Mutating a nanobody against a Neiella DUF465 domain-containing protein

The target, a DUF465 domain-containing protein from Neiella: MSDSNHALTHDFPEFYNRIRSLHIEDSDFRQQNERYHALDRQINALEARGVPIDDQTFVDMKMERANLKDALYQRLIER

The starting nanobody, numbered sequentially along the chain: QVQLQESGGGLVQAGGSLRLSCAGSGRTSSLLLTAWFRQAPGKEREFVSSILWEDGFAVYRDSVKGRFTIARDNAANAVYLQMNSLKPEDTAVYYCAAVLTDSPETYWGQGTQVTVSS

Backbone model:
Amino acid sequence: MSDSNHALTHDFPEFYNRIRSLHIEDSDFRQQNERYHALDRQINALEARGVPIDDQTFVDMKMERANLKDALYQRLIER
Amino acid sequence: QVQLQESGGGLVQAGGSLRLSCAGSGRTSSLLLTAWFRQAPGKEREFVSSILWEDGFAVYRDSVKGRFTIARDNAANAVYLQMNSLKPEDTAVYYCAAVLTDSPETYWGQGTQVTVSS
């Protein structure tokens, strides 16, 4: 797992080994995890610098991030 | 510390295409994210699309998804916005903006006009 995919591990450190295993073995999980990390990084970069992004677009980005986080969490707690 | 210059704007008929370019110079090794914004007369500036330099991950506002594609060229320090299926409501001045890993500032270009005739 590359450094660029640390967001989920930071959120759920108790699942570190399971995150790594799923990332390697399951392409759907890997794709969602990569998207979660990249979206989180974009949101954080734009917020930290006060880029004048409209409120609705930010709400949509944050909702997608939350939905990805929830979906990834459900995968982590399965079995 | 980063200078941005847009190009590629112009007049096009509805349904047509344009490709905008955003050329960066200066401290381009620190580029984190480049984004496109647009502002129509009498309206507030609105986000169009953004791309991370590290991996090319792109975000789009809903109204342009499927019509616009953002891409980056690391060698040229440039970001492109391919705009297809253009509509009159896409008429605006388009600005690129850049964010660096090590600066709190946002750097803006001067803008390029896009006019879509019906």
């Amino acid at each position: 797992m590359s450094d660029s995919n640390h967001a989920l591990t930071h959120d759920f450190p108790e699942f570190y080994n399971r995150i790594r295993s799923l990332h390697i073995e399951d392409s759907d999980f890997r794709q969602q995890n990569e998207r979660y990390h990249a979206l989180d990084r974009q949101i954080n970069a734009l917020e930290a610098r006060g880029v004048p992004i409209d409120d609705q677009t930010f709400v949509d980005m944050k909702m997608e991030r939350a939905n990805l986080k929830d979906a990834l969490y459900q995968r982590l707690i399965e079995r | 510390q980063v200078q941005l210059q847009e190009s590629g704007g112009g007049l096009v008929q509805a349904g047509g295409s344009l490709r905008l370019s955003c050329a960066g110079s200066g401290r381009t090794s620190s580029l984190l994210l480049t984004a496109w914004f647009r502002q129509a007369p009498g309206k507030e500036r609105e986000f169009v699309s953004s791309i991370l330099w590290e991996d090319g991950f792109a975000v789009y506002r809903d109204s342009v998804k499927g019509r616009f594609t953002i891409a980056r060229d690391n060698a040229a320090n440039a970001v492109y916005l391919q705009m297809n299926s253009l509509k009159p409501e896409d008429t605006a001045v388009y600005y690129c903006a850049a964010v660096l890993t090590d600066s709190p500032e946002t750097y803006w270009g001067q803008g390029t006009q896009v006019t879509v005739s019906s």

Every structure and every change in binding described here is a computational prediction, unconfirmed by measurement.

1. Should we expect L32E/L52Y to boost binding? No, expect a steep decline, so the starting design stays. The binder's Leu32, in CDR1, rests on target Ala45, and its Leu52, in CDR2, lies against target Ala38 and Gln42. With a charge at one site and a large ring at the other, no reliable complex emerges, so there are no new contacts to explain the loss or pin it on either mutation.

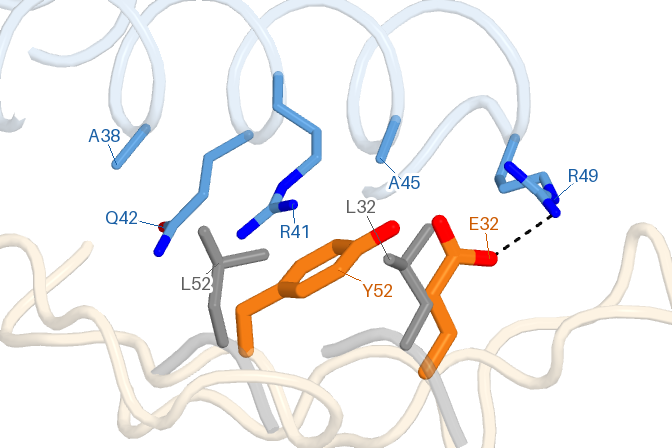
L32E and L52Y near target Ala38, Arg41, Gln42, Ala45 and Arg49, with old side chains gray, new ones orange and target residues blue. Only one of the repeated predictions is pictured each time, with dashes for its possible hydrogen bonds; the text counts only contacts that most of the models share.

2. Would I51V hurt the binder's predicted grip? No, binding should hold steady, and the mutation is not kept. The binder's Ile51, in CDR2, only grazes target Gln42, and the shorter valine makes no lasting contact. Elsewhere, binder Thr106 settles against target Val51. The lost methyl group apparently contributes little.

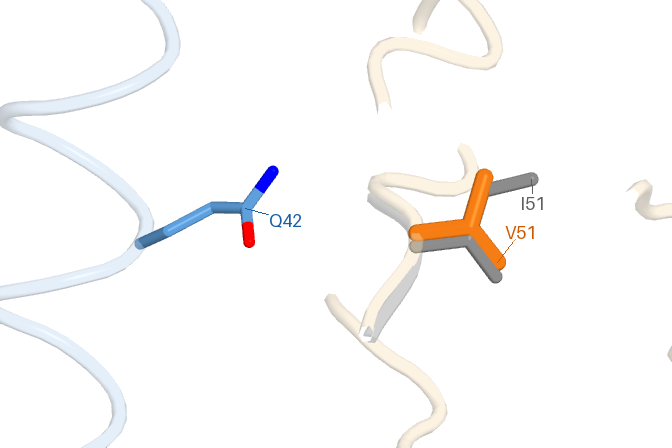
I51V beside target Gln42.

3. Does L32N/F57T give the target a stronger predicted partner than the best design so far? No, a far weaker one, and we discard it. Besides Leu32's contact with target Ala45, the pair removes the CDR2 ring of Phe57, which covers target Arg35, Ala38 and Leu39 while its backbone hydrogen-bonds to Gln42. Threonine offers much less surface, a plausible cost, but the variant's placement is uncertain and neither mutation is isolated.

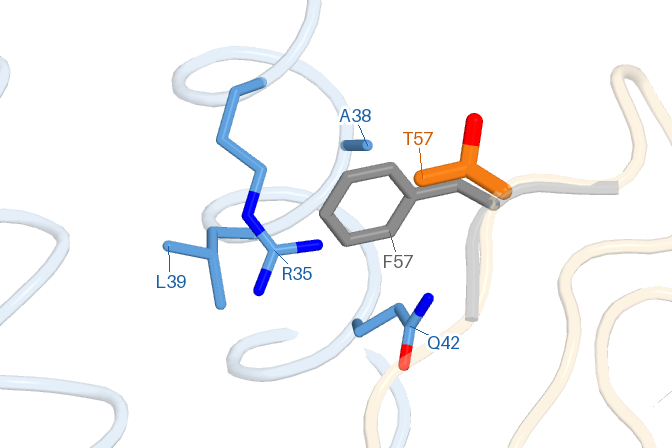
F57T with target Arg35, Ala38, Leu39 and Gln42.

4. Does L32E/E105N/T106V improve modelled binding, or is it a liability? Neither; it is predicted to be neutral, and the starting design remains. Binder Glu32 trades packing on target Ala45 for a salt bridge with Arg49. In CDR3, Asn105 brushes that arginine, where Glu105 had no steady partner, and Val106 firms up threonine's faint contacts with target Arg49 and Val51. Binder Phe47 gains a backbone hydrogen bond to target Asp54, but binder Phe37 loses target Pro52 and binder Phe57 loses target Leu39. Gains and losses may cancel.

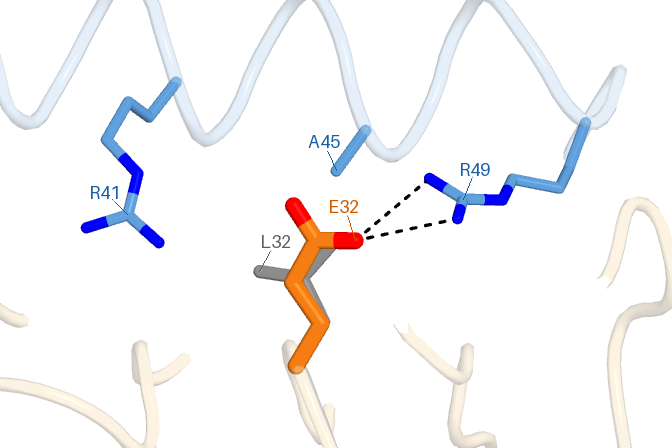
L32E with target Arg41, Ala45 and Arg49.

5. Can we expect tighter binding from L33I? Yes, a boost is predicted, and this becomes the best design so far. In CDR1, leucine and isoleucine both press against target Gln42 and Leu46, and binder Val59 even loses its contact with Gln42, so the contacts do not explain the gain. Isoleucine branches closer to the backbone and may simply fit this stretch of helix better.

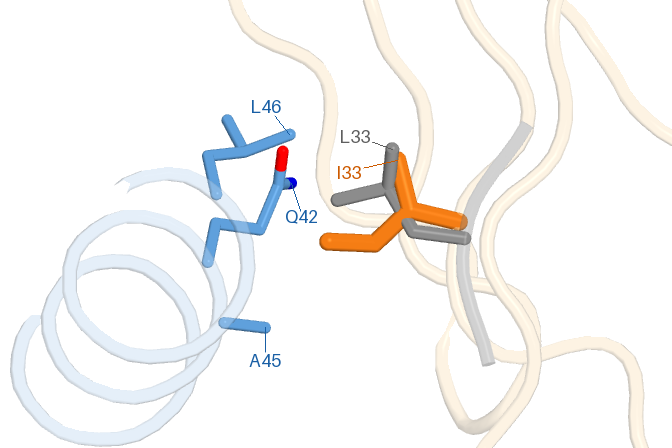
L33I with target Gln42, Ala45 and Leu46.

6. Would F57W/V99F/T106V loosen the modelled hold on the target? No, it should improve it, and all three mutations are carried forward. Binder Trp57 keeps target Arg35, Ala38 and the backbone bond to Gln42, exchanging Leu39 for Gln31. In CDR3, Val99 reached only target Arg49, whereas Phe99 also covers Leu46 and Val51, and Val106 sits more snugly than threonine on Arg49 and Val51. In the binder's framework, Arg45 gains target Pro52 and Phe47 gains target Leu46. More nonpolar surface is probably buried, though no single mutation can take the credit.

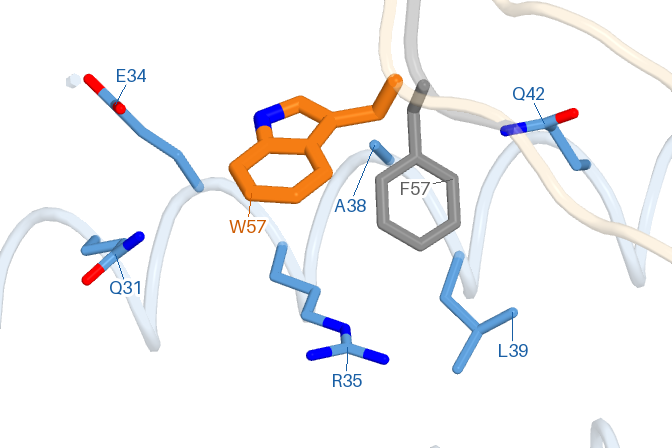
F57W with target Gln31, Glu34, Arg35, Ala38, Leu39 and Gln42.

7. Is P104W predicted to make a stronger partner than the best design so far? No, a much weaker one, so proline stays. The binder's Pro104 makes only glancing contact with target Arg49, yet with tryptophan the model finds no convincing way to dock. Proline restricts the backbone and may shape CDR3 so that its neighbours Leu100 and Ser103 can hydrogen-bond to Arg49. Tryptophan's bulk could also be the trouble.

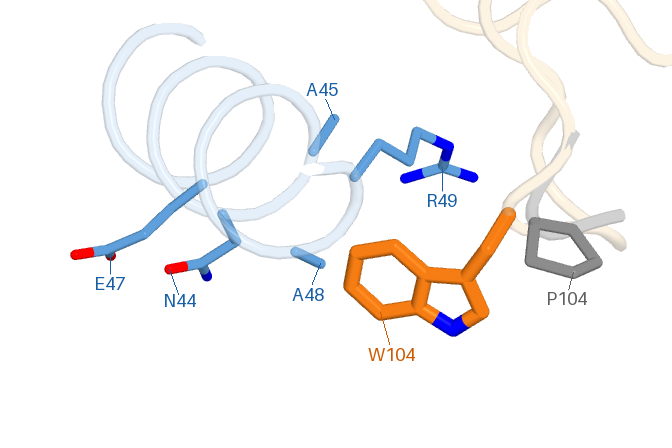
P104W, laid onto the earlier design's pose, near target Asn44, Ala45, Glu47, Ala48 and Arg49.

8. Is W57E/F99W a help or a liability in the prediction? A liability, and it is dropped. Binder Glu57 keeps target Ala38 and Gln42 and forms a salt bridge with Arg41, but gives up Gln31 and Arg35. Binder Trp99 holds target Leu46 and reaches Thr57 while leaving Arg49 and Val51. The whole binder shifts: its Asp55 also pairs with target Arg41, but its Phe37 slides from target Val51 and Pro52 to Thr57, and its Arg45 loses Pro52. The new salt bridges seem not to repay the lost packing.

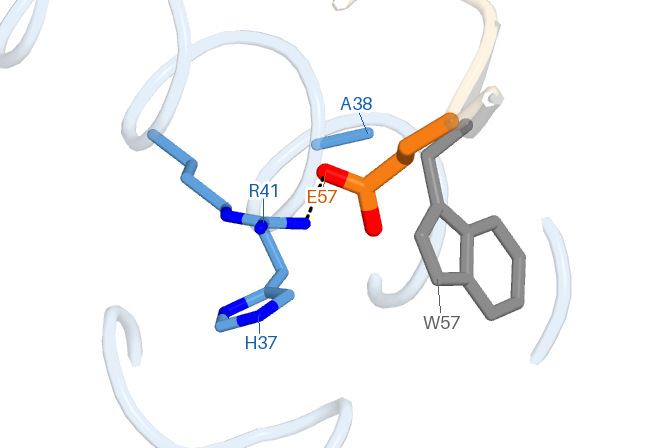
W57E near target His37, Ala38 and Arg41, with the old binder laid onto the new pose.

9. Should we expect D55L to boost binding? No, expect no change, and it is set aside. The binder's Asp55, in CDR2, just skims target Glu34 and Ala38, while leucine leans on Ser4 and Glu34. Binder Glu54 gains a hydrogen bond to target His37 but also comes near the like charge of target Asp3, which may offset any benefit.

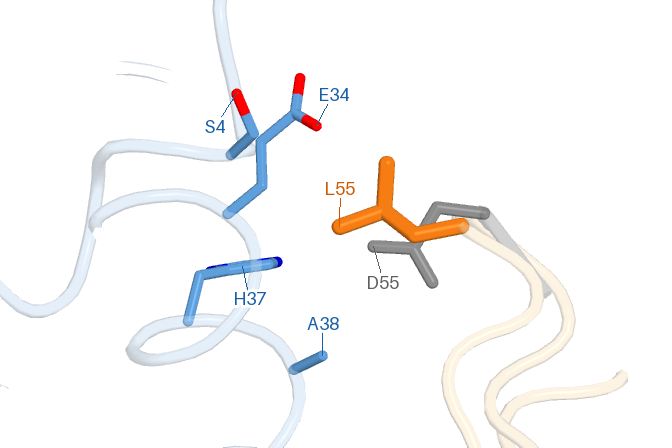
D55L with target Ser4, Glu34, His37 and Ala38.

10. Would L52Y/D55L hurt the predicted grip? No, it should strengthen it, and the pair joins the best design so far. Binder Tyr52 keeps leucine's contacts with target Ala38 and Gln42, spreads onto His37 and Arg41, and hydrogen-bonds to His37. Binder Leu55 rests on target Glu34, while binder Glu54 loses its salt bridge with Arg41. Since D55L alone was neutral, tyrosine's ring and hydroxyl probably drive the gain, although they may need leucine nearby.

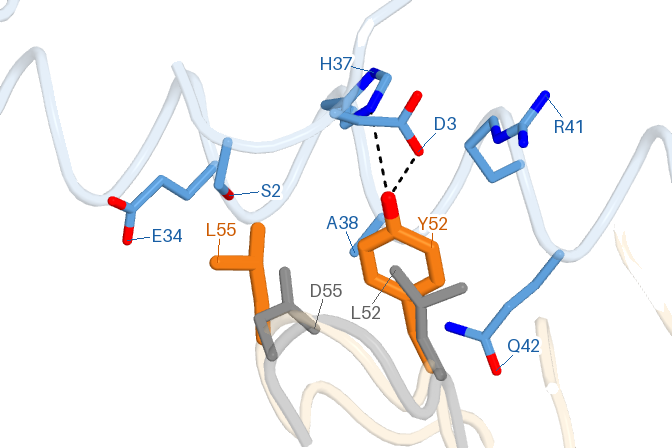
L52Y and D55L with target Ser2, Asp3, Glu34, His37, Ala38, Arg41 and Gln42.

11. Does F99Y give the target a stronger partner in the model? No, a far weaker one is predicted, and phenylalanine stays. Binder Phe99 by now touches target Ala45, Leu46, Arg49 and Val51, but tyrosine retains only the last two. Binder Arg45 loses its packing on target Pro52, binder Phe47 its backbone bond to that proline, and binder Ile51 its backbone bond to target Gln42. A largely nonpolar site may have neither room nor a partner for the hydroxyl.

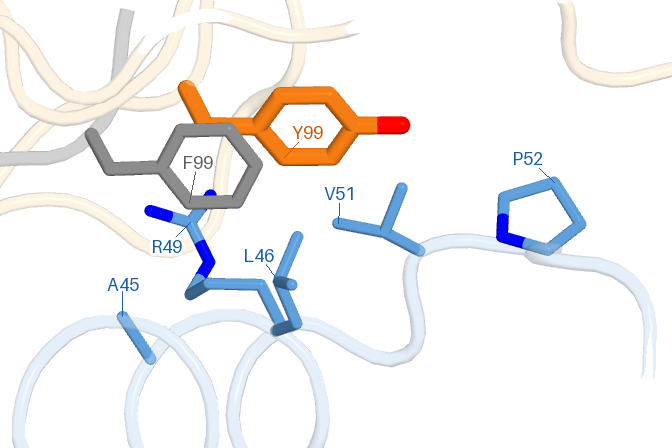
F99Y with target Ala45, Leu46, Arg49, Val51 and Pro52.

12. Does I33L improve predicted binding, or is it a liability? It is a liability in the model, so isoleucine is retained. Back at binder position 33, leucine touches target Gln42 but now misses Leu46. The two side chains have the same atoms, so this result, like step 5, points to shape.

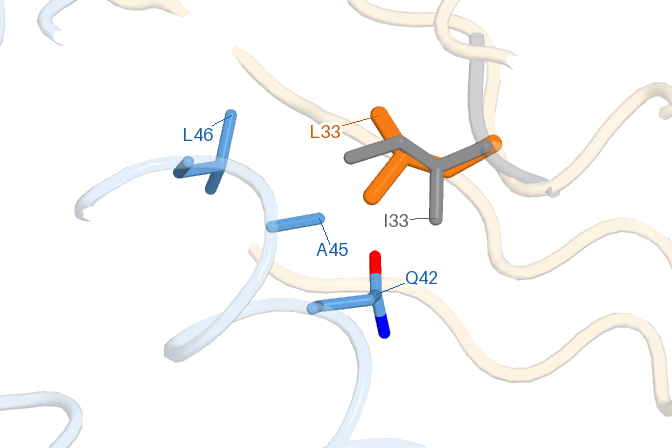
I33L with target Gln42, Ala45 and Leu46.

13. Can we expect I33V to tighten binding? No, expect a decline, and we leave it behind. Valine branches as isoleucine does but is one carbon shorter. It keeps target Gln42 and falls short of Leu46, while binder Trp57 loses target Gln31. The position seems to need length as well as early branching.

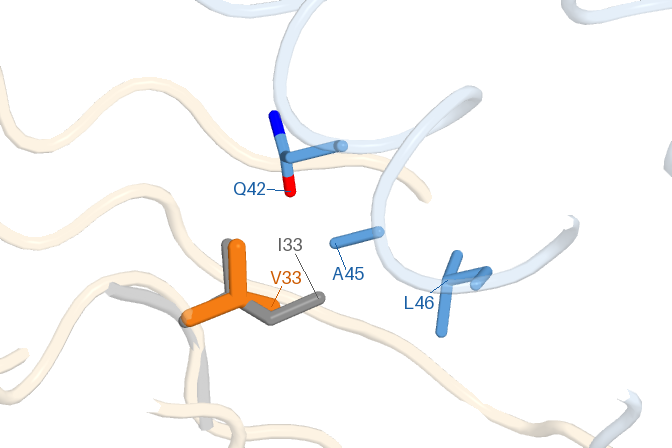
I33V with target Gln42, Ala45 and Leu46.

14. Would L32E weaken the modelled grip? No, it should improve it, and it enters the best design so far. Binder Leu32 now hardly meets target Arg41 and Ala45, so little is sacrificed when glutamate forms a salt bridge with Arg41, the arginine that binder Glu54 released in step 10. In step 4, Glu32 paired with Arg49 in a neutral variant, and in step 1, L32E/L52Y fared far worse on the starting design. A mutation's worth evidently depends on the residues around it.

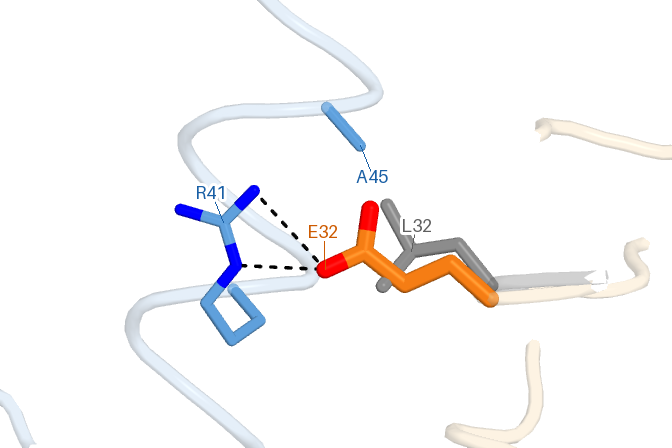
L32E with target Arg41 and Ala45.

15. Does V106A make a stronger predicted partner than the best design so far? No, a weaker one, so valine remains. Binder Val106 lies against target Arg49, whereas alanine only brushes Arg49 and Val51. Binder Ala58 also loses its backbone hydrogen bond to target Arg35. Valine's two methyl groups probably help cover the arginine's long side chain.

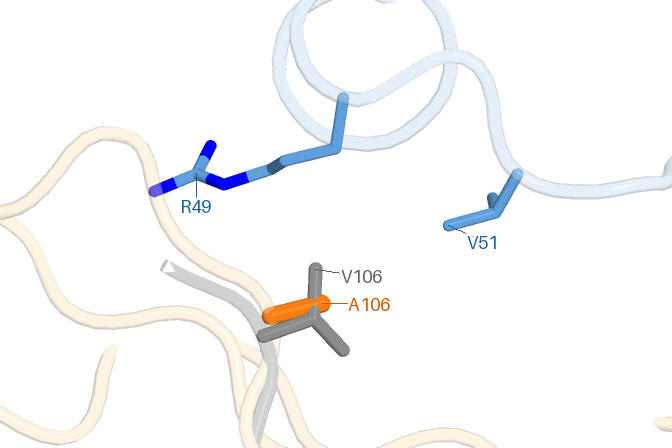
V106A with target Arg49 and Val51.

16. Is S50R/V59S/L100I predicted to help, or to be a liability? A severe liability in the model, and none of it is kept. Binder Ser50 hydrogen-bonds to target Gln42, binder Val59 rests on target Met61, and the backbone of binder Leu100 bonds to target Arg49. The variant has no dependable placement. Arginine might crowd serine's site, serine might leave the methionine uncovered, or isoleucine might disturb CDR3; we cannot tell which.

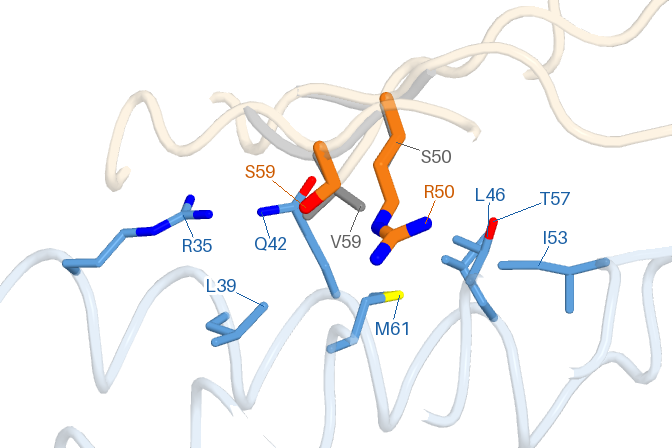
S50R and V59S, laid onto the earlier design's pose, near target Arg35, Leu39, Gln42, Leu46, Ile53, Thr57 and Met61.

17. Should we expect a boost from I33N? No, expect a sharp fall in binding, and isoleucine stays. Binder Ile33 at this stage packs against target Gln42 alone, yet asparagine leaves the model unable to settle on a complex. An amide could in principle bond to glutamine, but it fares far worse than isoleucine, suggesting that this position needs nonpolar bulk.

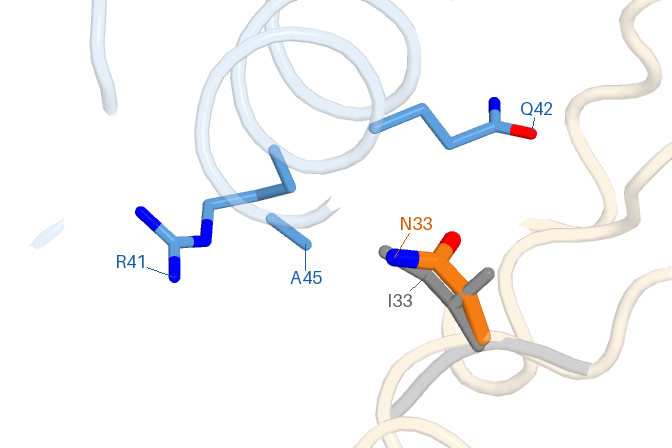
I33N, laid onto the earlier design's pose, near target Arg41, Gln42 and Ala45.

18. Would L55P hurt the predicted hold on the target? Yes, it should weaken it greatly, and it is rejected. Proline scarcely reaches target Glu34, where binder Leu55 packed, and binder Ile51 loses its backbone bond to target Gln42. Since aspartate also made little contact here and did as well as leucine in step 9, the likelier cause is proline's rigid backbone distorting CDR2.

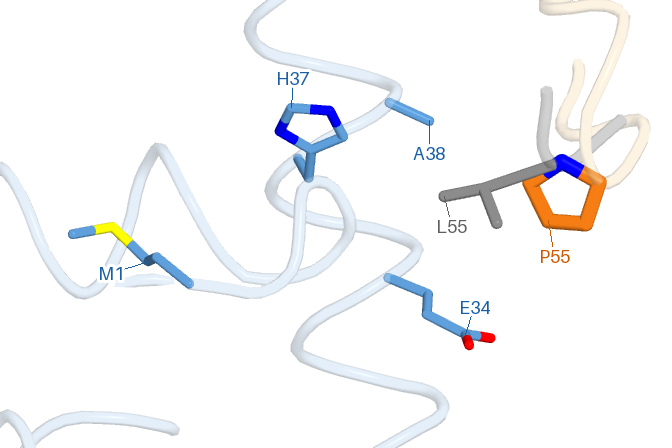
L55P with target Met1, Glu34, His37 and Ala38.

The overall best design comes from step 14 and carries L32E/L33I/L52Y/D55L/F57W/V99F/T106V. It is predicted to bind far better than the start, with a confidently modelled interface.

Its sequence: QVQLQESGGGLVQAGGSLRLSCAGSGRTSSLEITAWFRQAPGKEREFVSSIYWELGWAVYRDSVKGRFTIARDNAANAVYLQMNSLKPEDTAVYYCAAFLTDSPEVYWGQGTQVTVSS

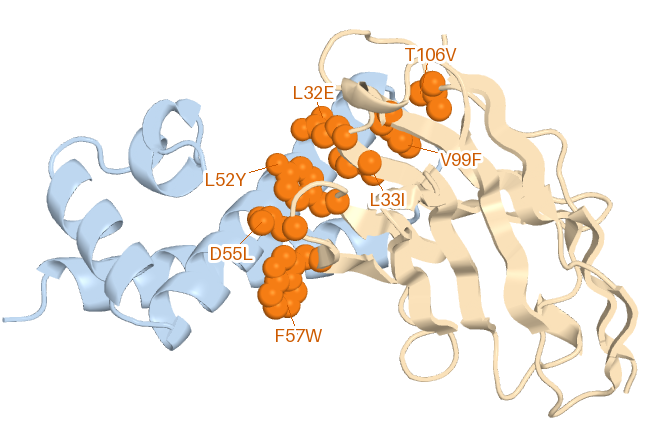
The final complex, with the target pale blue, the binder pale orange and side chains that differ from the start as orange spheres.

What, then, does this target want? Along its helix from Glu34 to Gln42, the predictions favor broad aromatic cover: binder Trp57 over target Glu34, Arg35 and Ala38, and binder Tyr52 bonded to target His37. Target Gln42 is a hub, with hydrogen bonds to binder Ser50 and the backbones of Ile51 and Trp57, and packing from Ile33, which outperforms leucine, valine and asparagine. In this setting, an acid at binder position 32 suits target Arg41.

Around target Leu46, Arg49 and Val51, the predictions favor phenylalanine at binder position 99 and valine at 106, with the CDR3 backbone bonded to Arg49. The framework completes the interface: binder Phe37, Arg45 and Phe47 gather around target Pro52, and binder Arg61 pairs with target Asp54.

The predictions argue against a polar residue at binder position 33, a hydroxyl on the ring at 99, trimming 106 to alanine, replacing Pro104 with tryptophan or placing proline at 55. They favor adding a salt bridge where it costs little packing.